Student: The target is a cadherin-like domain-containing protein from Shewanella: SDIDSTLSVVSFTVNSNTVTAGTTVALEGGSLIINADGSYTFTPNANWNGQVPVITYTTNTGSTATLTINITPVDDPSVLVN

The starting binder is this nanobody: QVQLQESGGGLVQPGGSLRLSCAASGYTISDYNHNWVRQAPGEGREWVSGIAARANVTYYADSVKGRFTIARDNVKNTLYLLMDSLKSDDTAVYYCARSEVASFFESAFDYWGQGTQVTVSS

The two are predicted to dock like this:
């Protein structure tokens, strides 16, 4: 196989379901896609707040990584305590 | 033209807190995705956190979830990283970086700050 190319995402796992990069996954709080070029989008359902389940992605080099997505209210204060 | 300037780093004891700032100039901060990336001594860069353009969607690496908070202040045109419960392995130079698309891969980041040092030691 031609795995010596540019770093890319091969697959990702959420809720124990593994899909190929570029596949849109429906989740309780919205939809998630992680593309081969490493780009990602989470589109939340209207008025949903919360944290999606842990996501694990796998690269063409065999590395894996996890991430957490958090959605805060639209009118969230942006300034923290001095 | 387009510039990012980090500040707020320093020396802190384990369990302590710091707030990093990244002042953006030459563009409107809410129009782009932003990221915090760190580099520990002798190691490669590690993506830490991101925030989506025009939305309150935030992303965190598992190593920092529950301890770090990314935030954006559109009035001050400034990105923040609030770091709580700091550990010695959080010691690193922290960079803010901009991208047109949300991405884990630094090849997508078009502008970077110069970095700010965070040192956690007892």
């Amino acid at each position: 196989s031609d795995i010596d190319s540019t770093l890319s995402v091969v697959s990702f796992t959420v809720n124990s379901n593994t899909v190929t990069a570029g596949t849109t996954v429906a989740l309780e709080g919205g939809s998630l896609i992680i593309n081969a070029d490493g780009s990602y989008t989470f589109t939340p359902n209207a008025n949903w707040n919360g944290q999606v389940p842990v996501i694990t992605y796998t690269t063409n080099t065999g590395s894996t990584a996890t991430l957490t997505i958090n959605i805060t209210p639209v009118d969230d204060p942006s300034v923290l305590v001095n | 033209q387009v510039q990012l300037q980090e500040s707020g780093g320093g020396l802190v004891q384990p369990g302590g807190s710091l707030r990093l700032s990244c002042a953006a100039s030459g563009y409107t901060i809410s129009d782009y995705n932003h990221n915090w990336v760190r580099q520990a001594p002798g190691e490669g860069r590690e993506w830490v956190s991101g925030i989506a353009a025009r939305a309150n969607v935030t992303y965190y690496a598992d190593s920092v979830k529950g301890r770090f908070t990314i935030a954006r202040d559109n009035v001050k045109n400034t990105l923040y990283l609030l770091m709580d419960s700091l550990k010695s392995d959080d010691t690193a130079v922290y960079y803010c970086a901009r991208s047109e698309v949300a991405s884990f891969f630094e090849s997508a980041f078009d502008y970077w700050g110069q970095g700010t040092q965070v040192t956690v030691s007892s």

Where do they meet?

Tutor: Mostly along the target's strands. Numbering is sequential along each chain, not by an antibody scheme. In and beside CDR2, binder N56, T58 and Y60 form backbone hydrogen bonds with target T72, N70 and T68. In CDR3, binder A102 and F104 pair likewise with target Y40 and G38. All structures and outcomes here are computed, so they describe predicted interface quality without support from experiment.

Student: The starting design is our current lead. What do A52V and N56R do?

Tutor: Predicted affinity stays about the same, so neither is kept. Binder position 52 makes no lasting contact either way. R56 still lies against target P73 and V74 and hydrogen bonds to the backbone of T72 and P73, which may offset losing the backbone pairing with T72.

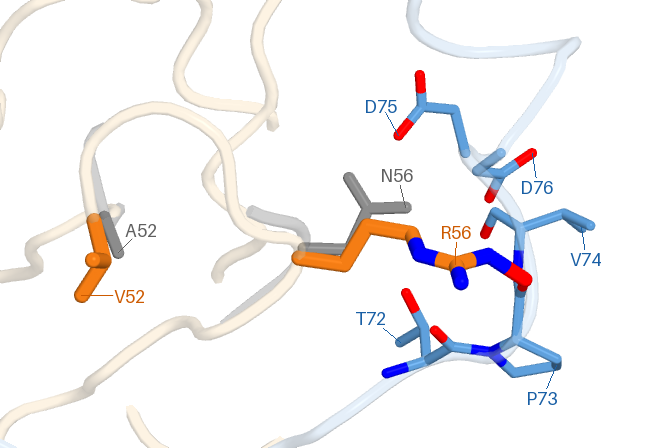
N56R and A52V with target T72 to D76, showing old side chains in gray, new ones in orange and target residues in blue. Dashes in these pictures mark polar contacts in a single prediction; a bond that most other predictions lack is treated as absent in the text.

Student: What about T58N with F104Y?

Tutor: Predicted affinity decreases sharply, and the mutant cannot be placed reliably. Binder F104 sits among target I34, Y40, Y57 and L67. Burying a hydroxyl in that hydrophobic pocket may be costly, though T58N also changes a residue paired with target N70.

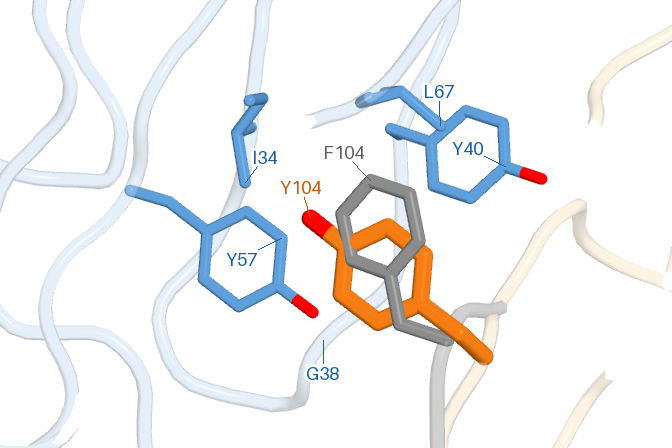
F104Y with target I34, Y40, Y57 and L67.

Student: And S103V with F105Y?

Tutor: There is a large decrease in predicted affinity, with no dependable bound structure. Valine cannot make the side-chain hydrogen bond from binder S103 to target G38. Tyrosine adds a hydroxyl where binder F105 rests on target L7, S8, V9, D37 and G38. Either could be responsible.

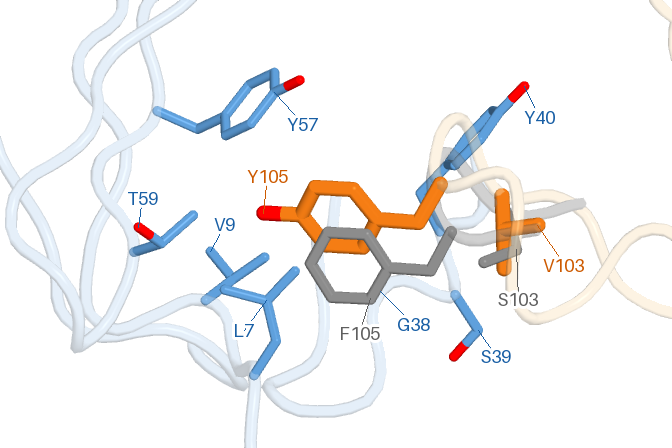
F105Y and S103V with target L7, V9 and G38.

Student: How do A102Y and S103Y fare?

Tutor: Predicted affinity falls steeply, and the binding geometry becomes uncertain. The original small residues lie close against target G38 and Y40, so two aromatic rings may crowd that stretch.

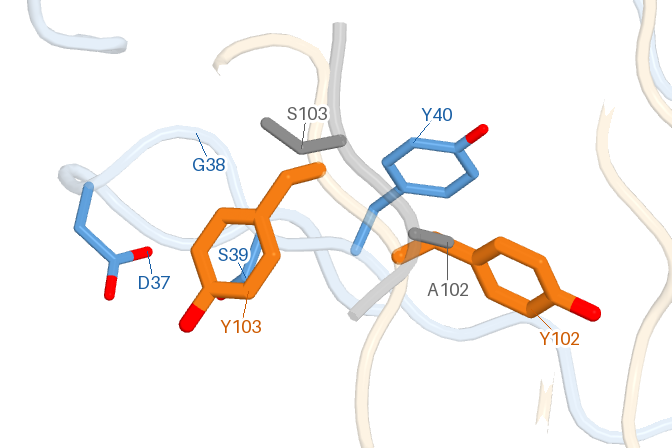
S103Y and A102Y with target D37 to Y40.

Student: What happens with N33D and V57I?

Tutor: Predicted affinity is essentially unchanged, and the current lead stays. Binder position 33, in CDR1, has no steady partner before or after. I57 touches target P44 and I71 just as valine does, and a new backbone bond between binder D62 and target T66 brings no evident net benefit.

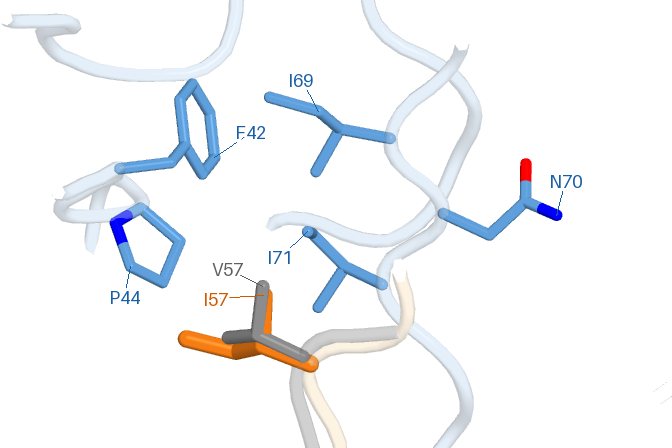
V57I with target F42, P44 and I71.

Student: And V57I with F104L?

Tutor: Predicted affinity increases, and this mutant becomes the current lead. L104 keeps the backbone bond to target G38 and contacts Y40 and Y57, while I57 retains valine's partners. Binder framework residues T69 and A71 now reach target V79, though binder S103 loses its hydrogen bond. Since V57I is neutral alongside N33D, leucine may fit the pocket better, but neither substitution is tested alone.

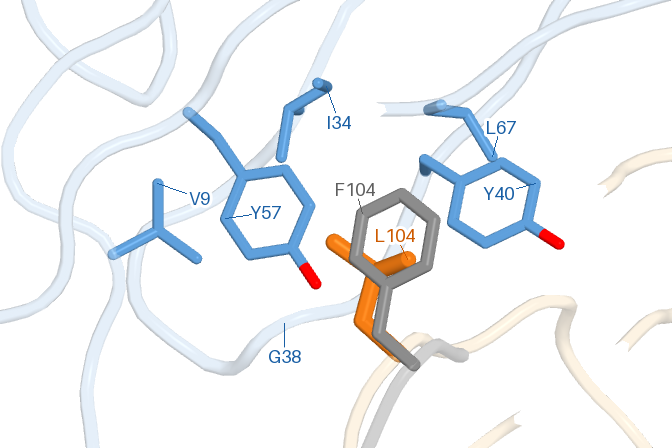
F104L with target I34, Y40, Y57 and L67.

Student: From there, what do N56I and S103D do?

Tutor: They decrease predicted affinity. I56 keeps the backbone pairing with target T72 but loses asparagine's hydrogen bond to P73. Where serine only grazes the surface, D103 puts a negative charge near target D37, and repulsion may outweigh its new bond to target S39. The contacts with target V79 also disappear.

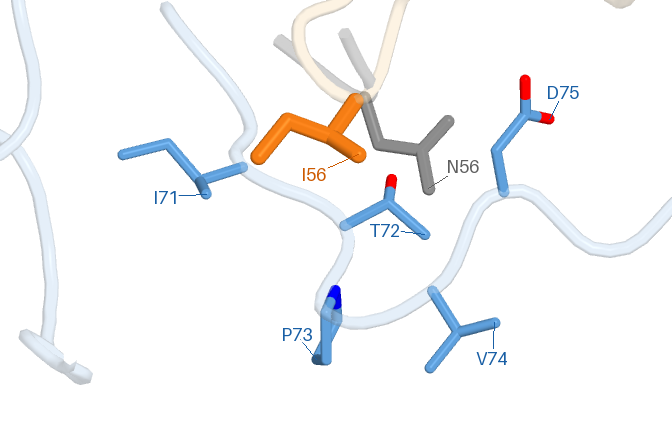
N56I with target T72, P73 and V74.

Student: What about Y59S with S103G?

Tutor: Predicted affinity decreases. Binder Y59 spreads over target Y40, L67 and I69, whereas serine hydrogen bonds to Y40 and packs only against I69. Position 103 makes little contact either way, so losing the ring is a plausible cause, although glycine may also loosen CDR3.

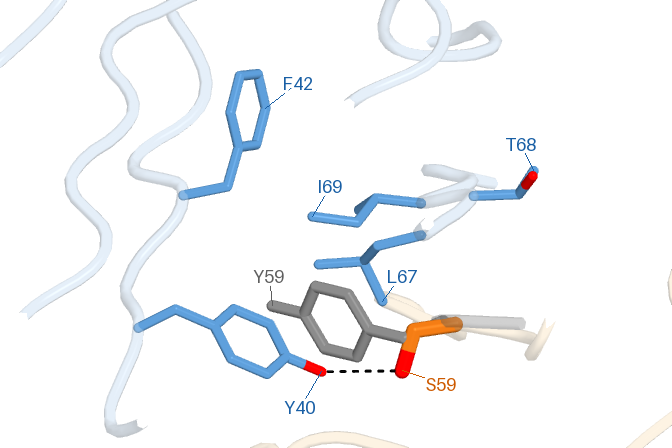
Y59S with target Y40, L67 and I69.

Student: And A102Q with E106P?

Tutor: This pair increases predicted affinity and joins V57I and F104L in the current lead. The contacts don't explain why. Q102 pairs with and lies against target Y40 as alanine does, position 106 has no stable contact, and binder N56 loses its bond to target P73. Proline might stiffen CDR3, or removing glutamate might suit this acidic target.

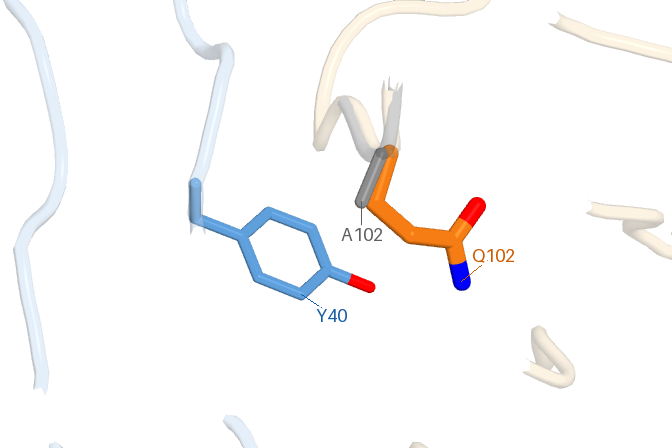
A102Q with target Y40.

Student: How do T58N and Y59N compare with that?

Tutor: Predicted affinity decreases greatly. N58 keeps the backbone pairing with target N70 and adds a bond to T72. N59 still touches target L67 and I69, but trades packing against Y40 for a hydrogen bond. Binder I57 also loses a contact it has in the current lead, with target F42. Extra polar bonds seem a poor replacement for hydrophobic packing.

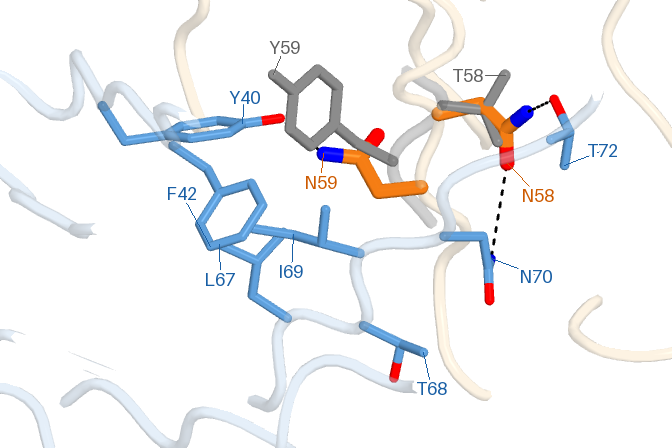
Y59N and T58N with target Y40, L67, I69 and N70.

Student: What comes of N56Y and F105Q?

Tutor: A large drop in predicted affinity. Y56 extends its reach from target T72 to V74 and D75, but Q105 exchanges all of phenylalanine's packing for a hydrogen bond to the backbone of target L7. Uncovering that patch probably matters, though the two effects aren't separated.

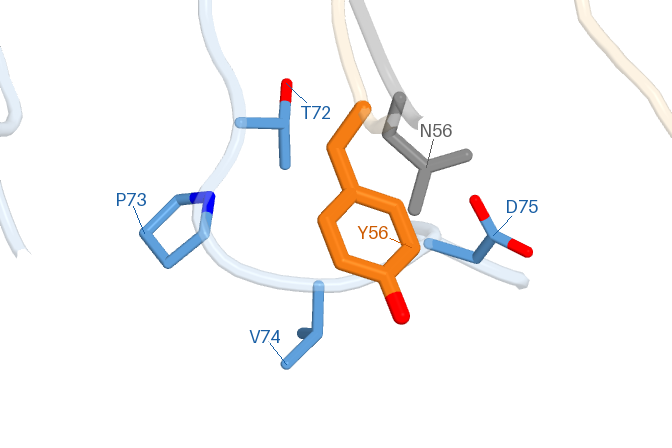
N56Y with target T72, V74 and D75.

Student: And I57G with S103G?

Tutor: Predicted affinity is much lower. Without a side chain, binder position 57 leaves target F42 and P44 and only brushes N70 and I71. G103 lacks the bond to target G38 that serine makes again in the current lead, and binder Y59 loses target L67. Both lost contact and added flexibility could contribute.

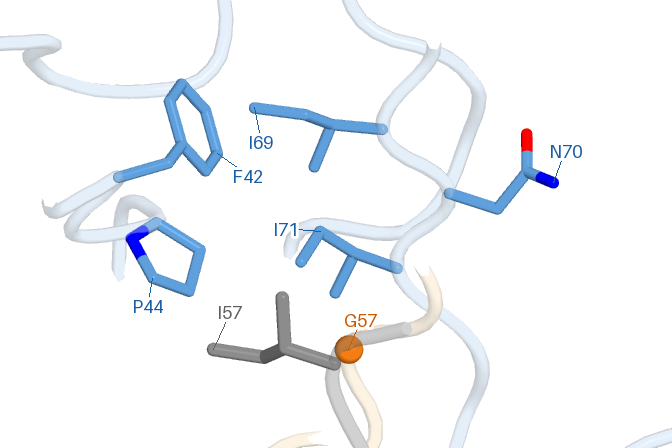
I57G with target F42, P44 and I71.

Student: What do Q102K and L104I do?

Tutor: They sharply decrease predicted affinity. K102 retains glutamine's contacts with target Y40. I104 keeps its backbone bond but packs against target G38 instead of L67, and binder I57 loses target F42. Isoleucine branches nearer the backbone than leucine and may fill the pocket less well, though lysine could share the blame.

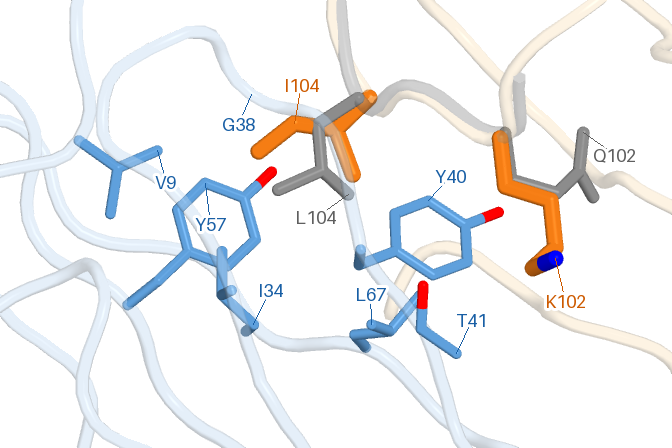
L104I and Q102K with target G38, Y40, Y57 and L67.

Student: How about Y59D with S103R?

Tutor: Predicted affinity drops heavily, and no trustworthy complex emerges. Aspartate would bring a charge to the hydrophobic surface of target Y40, L67 and I69, while arginine may be too bulky for serine's place beside target G38.

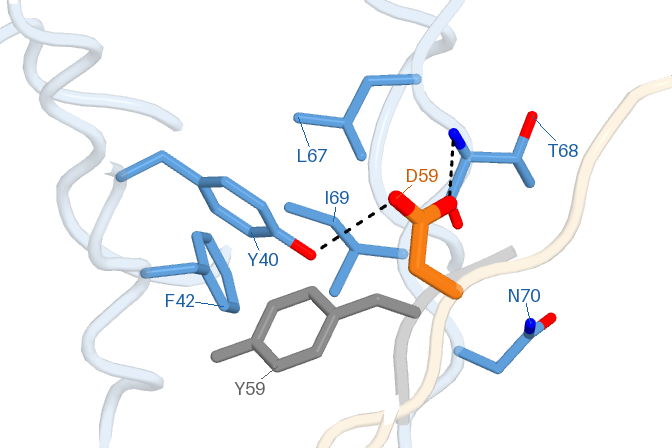
Y59D with target Y40, L67 and I69.

Student: And N56H with Q102K?

Tutor: The decrease in predicted affinity is large. H56 stays paired with target T72 but shifts its packing to V74, K102 keeps target Y40, and binder I57 loses target F42. These modest changes hardly explain the size. Both mutants containing Q102K do badly, which casts suspicion on lysine without isolating it.

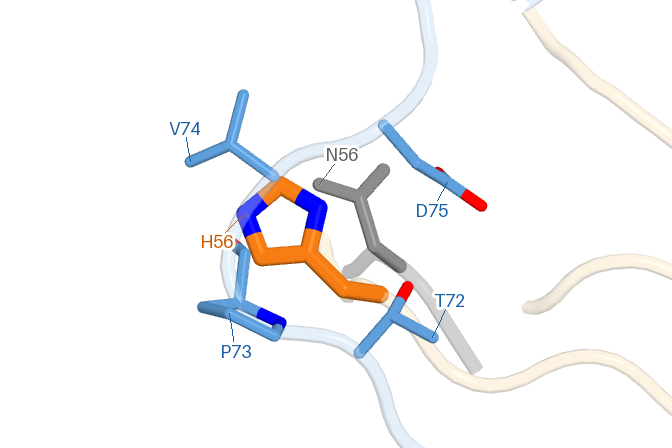
N56H with target T72 to D75.

Student: What happens with I57Y and V101S?

Tutor: Predicted affinity decreases steeply. The binder's new tyrosine touches target P44 and I71 but not F42, and binder Y59 loses target L67, so the larger ring may displace CDR2. Binder V101 only skims target S39, and serine there has no steady contact.

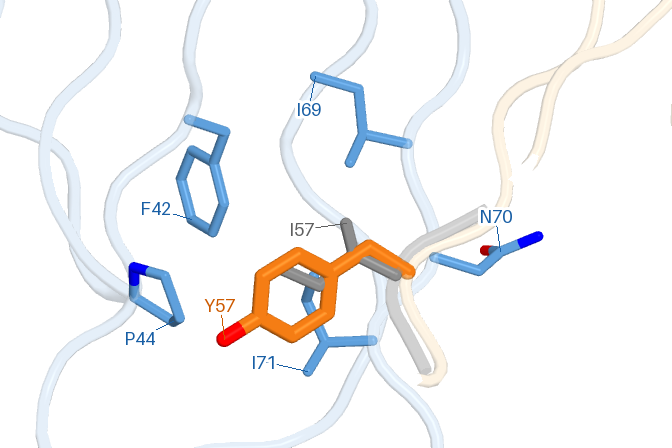
I57Y with target F42, P44 and I71.

Student: What about S103T with L104I?

Tutor: This mutant has far lower predicted affinity. T103 preserves the hydrogen bond to target G38, but I104 again misses target L67. Binder I57 and Y59 also lose target F42 and L67, respectively. The repeat suggests that shape matters at position 104, even between isomers.

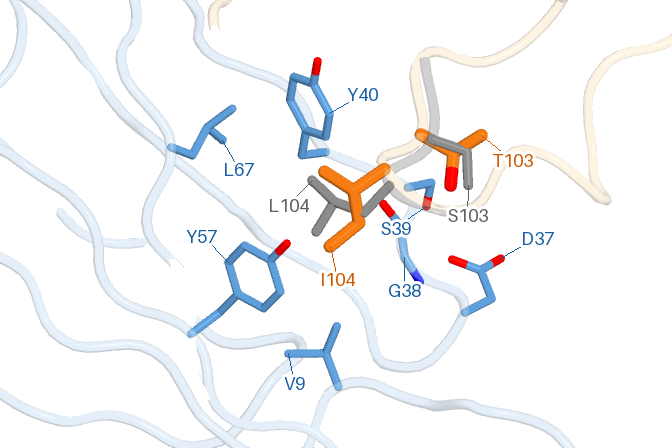
L104I and S103T with target G38, Y40, Y57 and L67.

Student: And N56D with F105L?

Tutor: Predicted affinity falls a long way, leaving no reliable arrangement to inspect. Leucine may cover target L7 to V9 less fully than a flat ring, and aspartate would add negative charge near target D75. Both explanations are inferences.

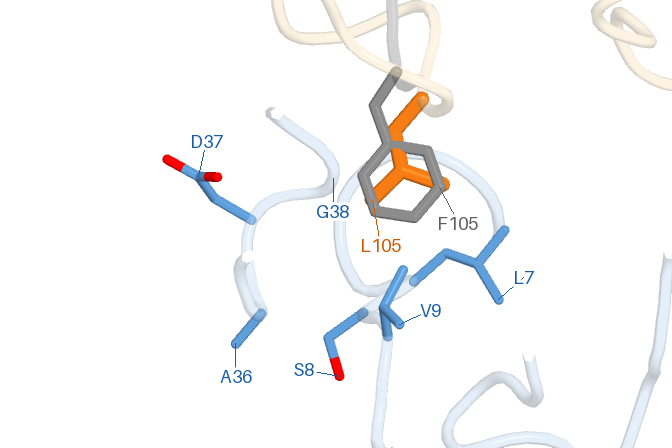
F105L with target L7, S8, V9, D37 and G38.

Student: How do Y59R and Q102M fare?

Tutor: They greatly decrease predicted affinity. R59 keeps tyrosine's partners and hydrogen bonds to target Y40, while M102 adds target T41. Apart from binder I57 losing target F42, the contacts offer little explanation. Placing arginine's charge against a hydrophobic surface may be costly.

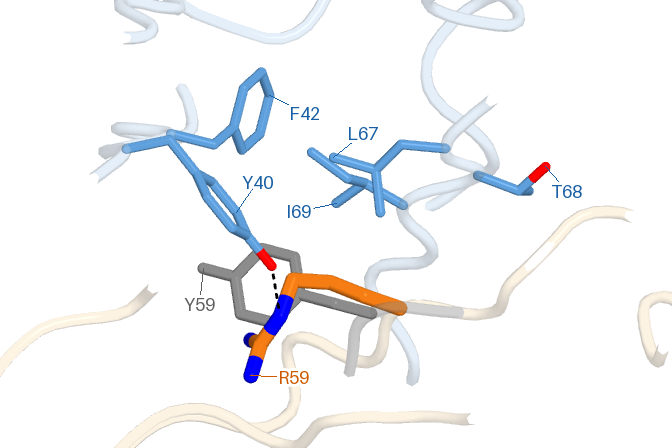
Y59R with target Y40, L67 and I69.

Student: Which design is best overall?

Tutor: The one carrying V57I, A102Q, F104L and E106P. Its predicted affinity is far above the starting design's, and its interface is modelled with moderate confidence: QVQLQESGGGLVQPGGSLRLSCAASGYTISDYNHNWVRQAPGEGREWVSGIAARANITYYADSVKGRFTIARDNVKNTLYLLMDSLKSDDTAVYYCARSEVQSLFPSAFDYWGQGTQVTVSS

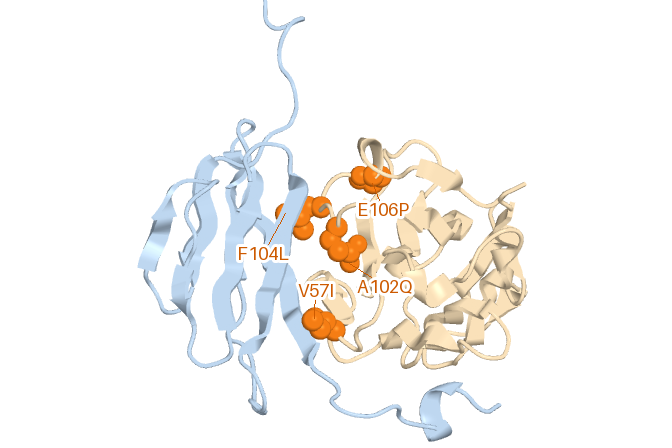
The final complex, with the target pale blue, the binder pale orange and the substituted side chains as orange spheres.

Student: So what does this target want from a binder?

Tutor: The predictions favor two stretches of backbone pairing supported by closely fitted hydrophobic side chains. Binder positions 56, 58 and 60 pair with target T72, N70 and T68, and positions 102 and 104 with target Y40 and G38.

In CDR2, they favor a medium aliphatic residue at 57, against target F42 and P44, and tyrosine at 59, across target Y40, L67 and I69. In CDR3, they favor a small serine at 103, leucine at 104 against target Y40, Y57 and L67, and phenylalanine at 105 over target L7 to V9. Q102 and P106 are favored as a pair. Asparagine serves at 56, where arginine also appears tolerated.

Because the substitutions come in pairs, the warnings are inferences. The predictions argue against glycine or a large ring at 57, small polar or charged residues at 59, bulk or negative charge at 103, lysine at 102, isoleucine or tyrosine at 104, and giving up hydrophobic packing to gain a hydrogen bond.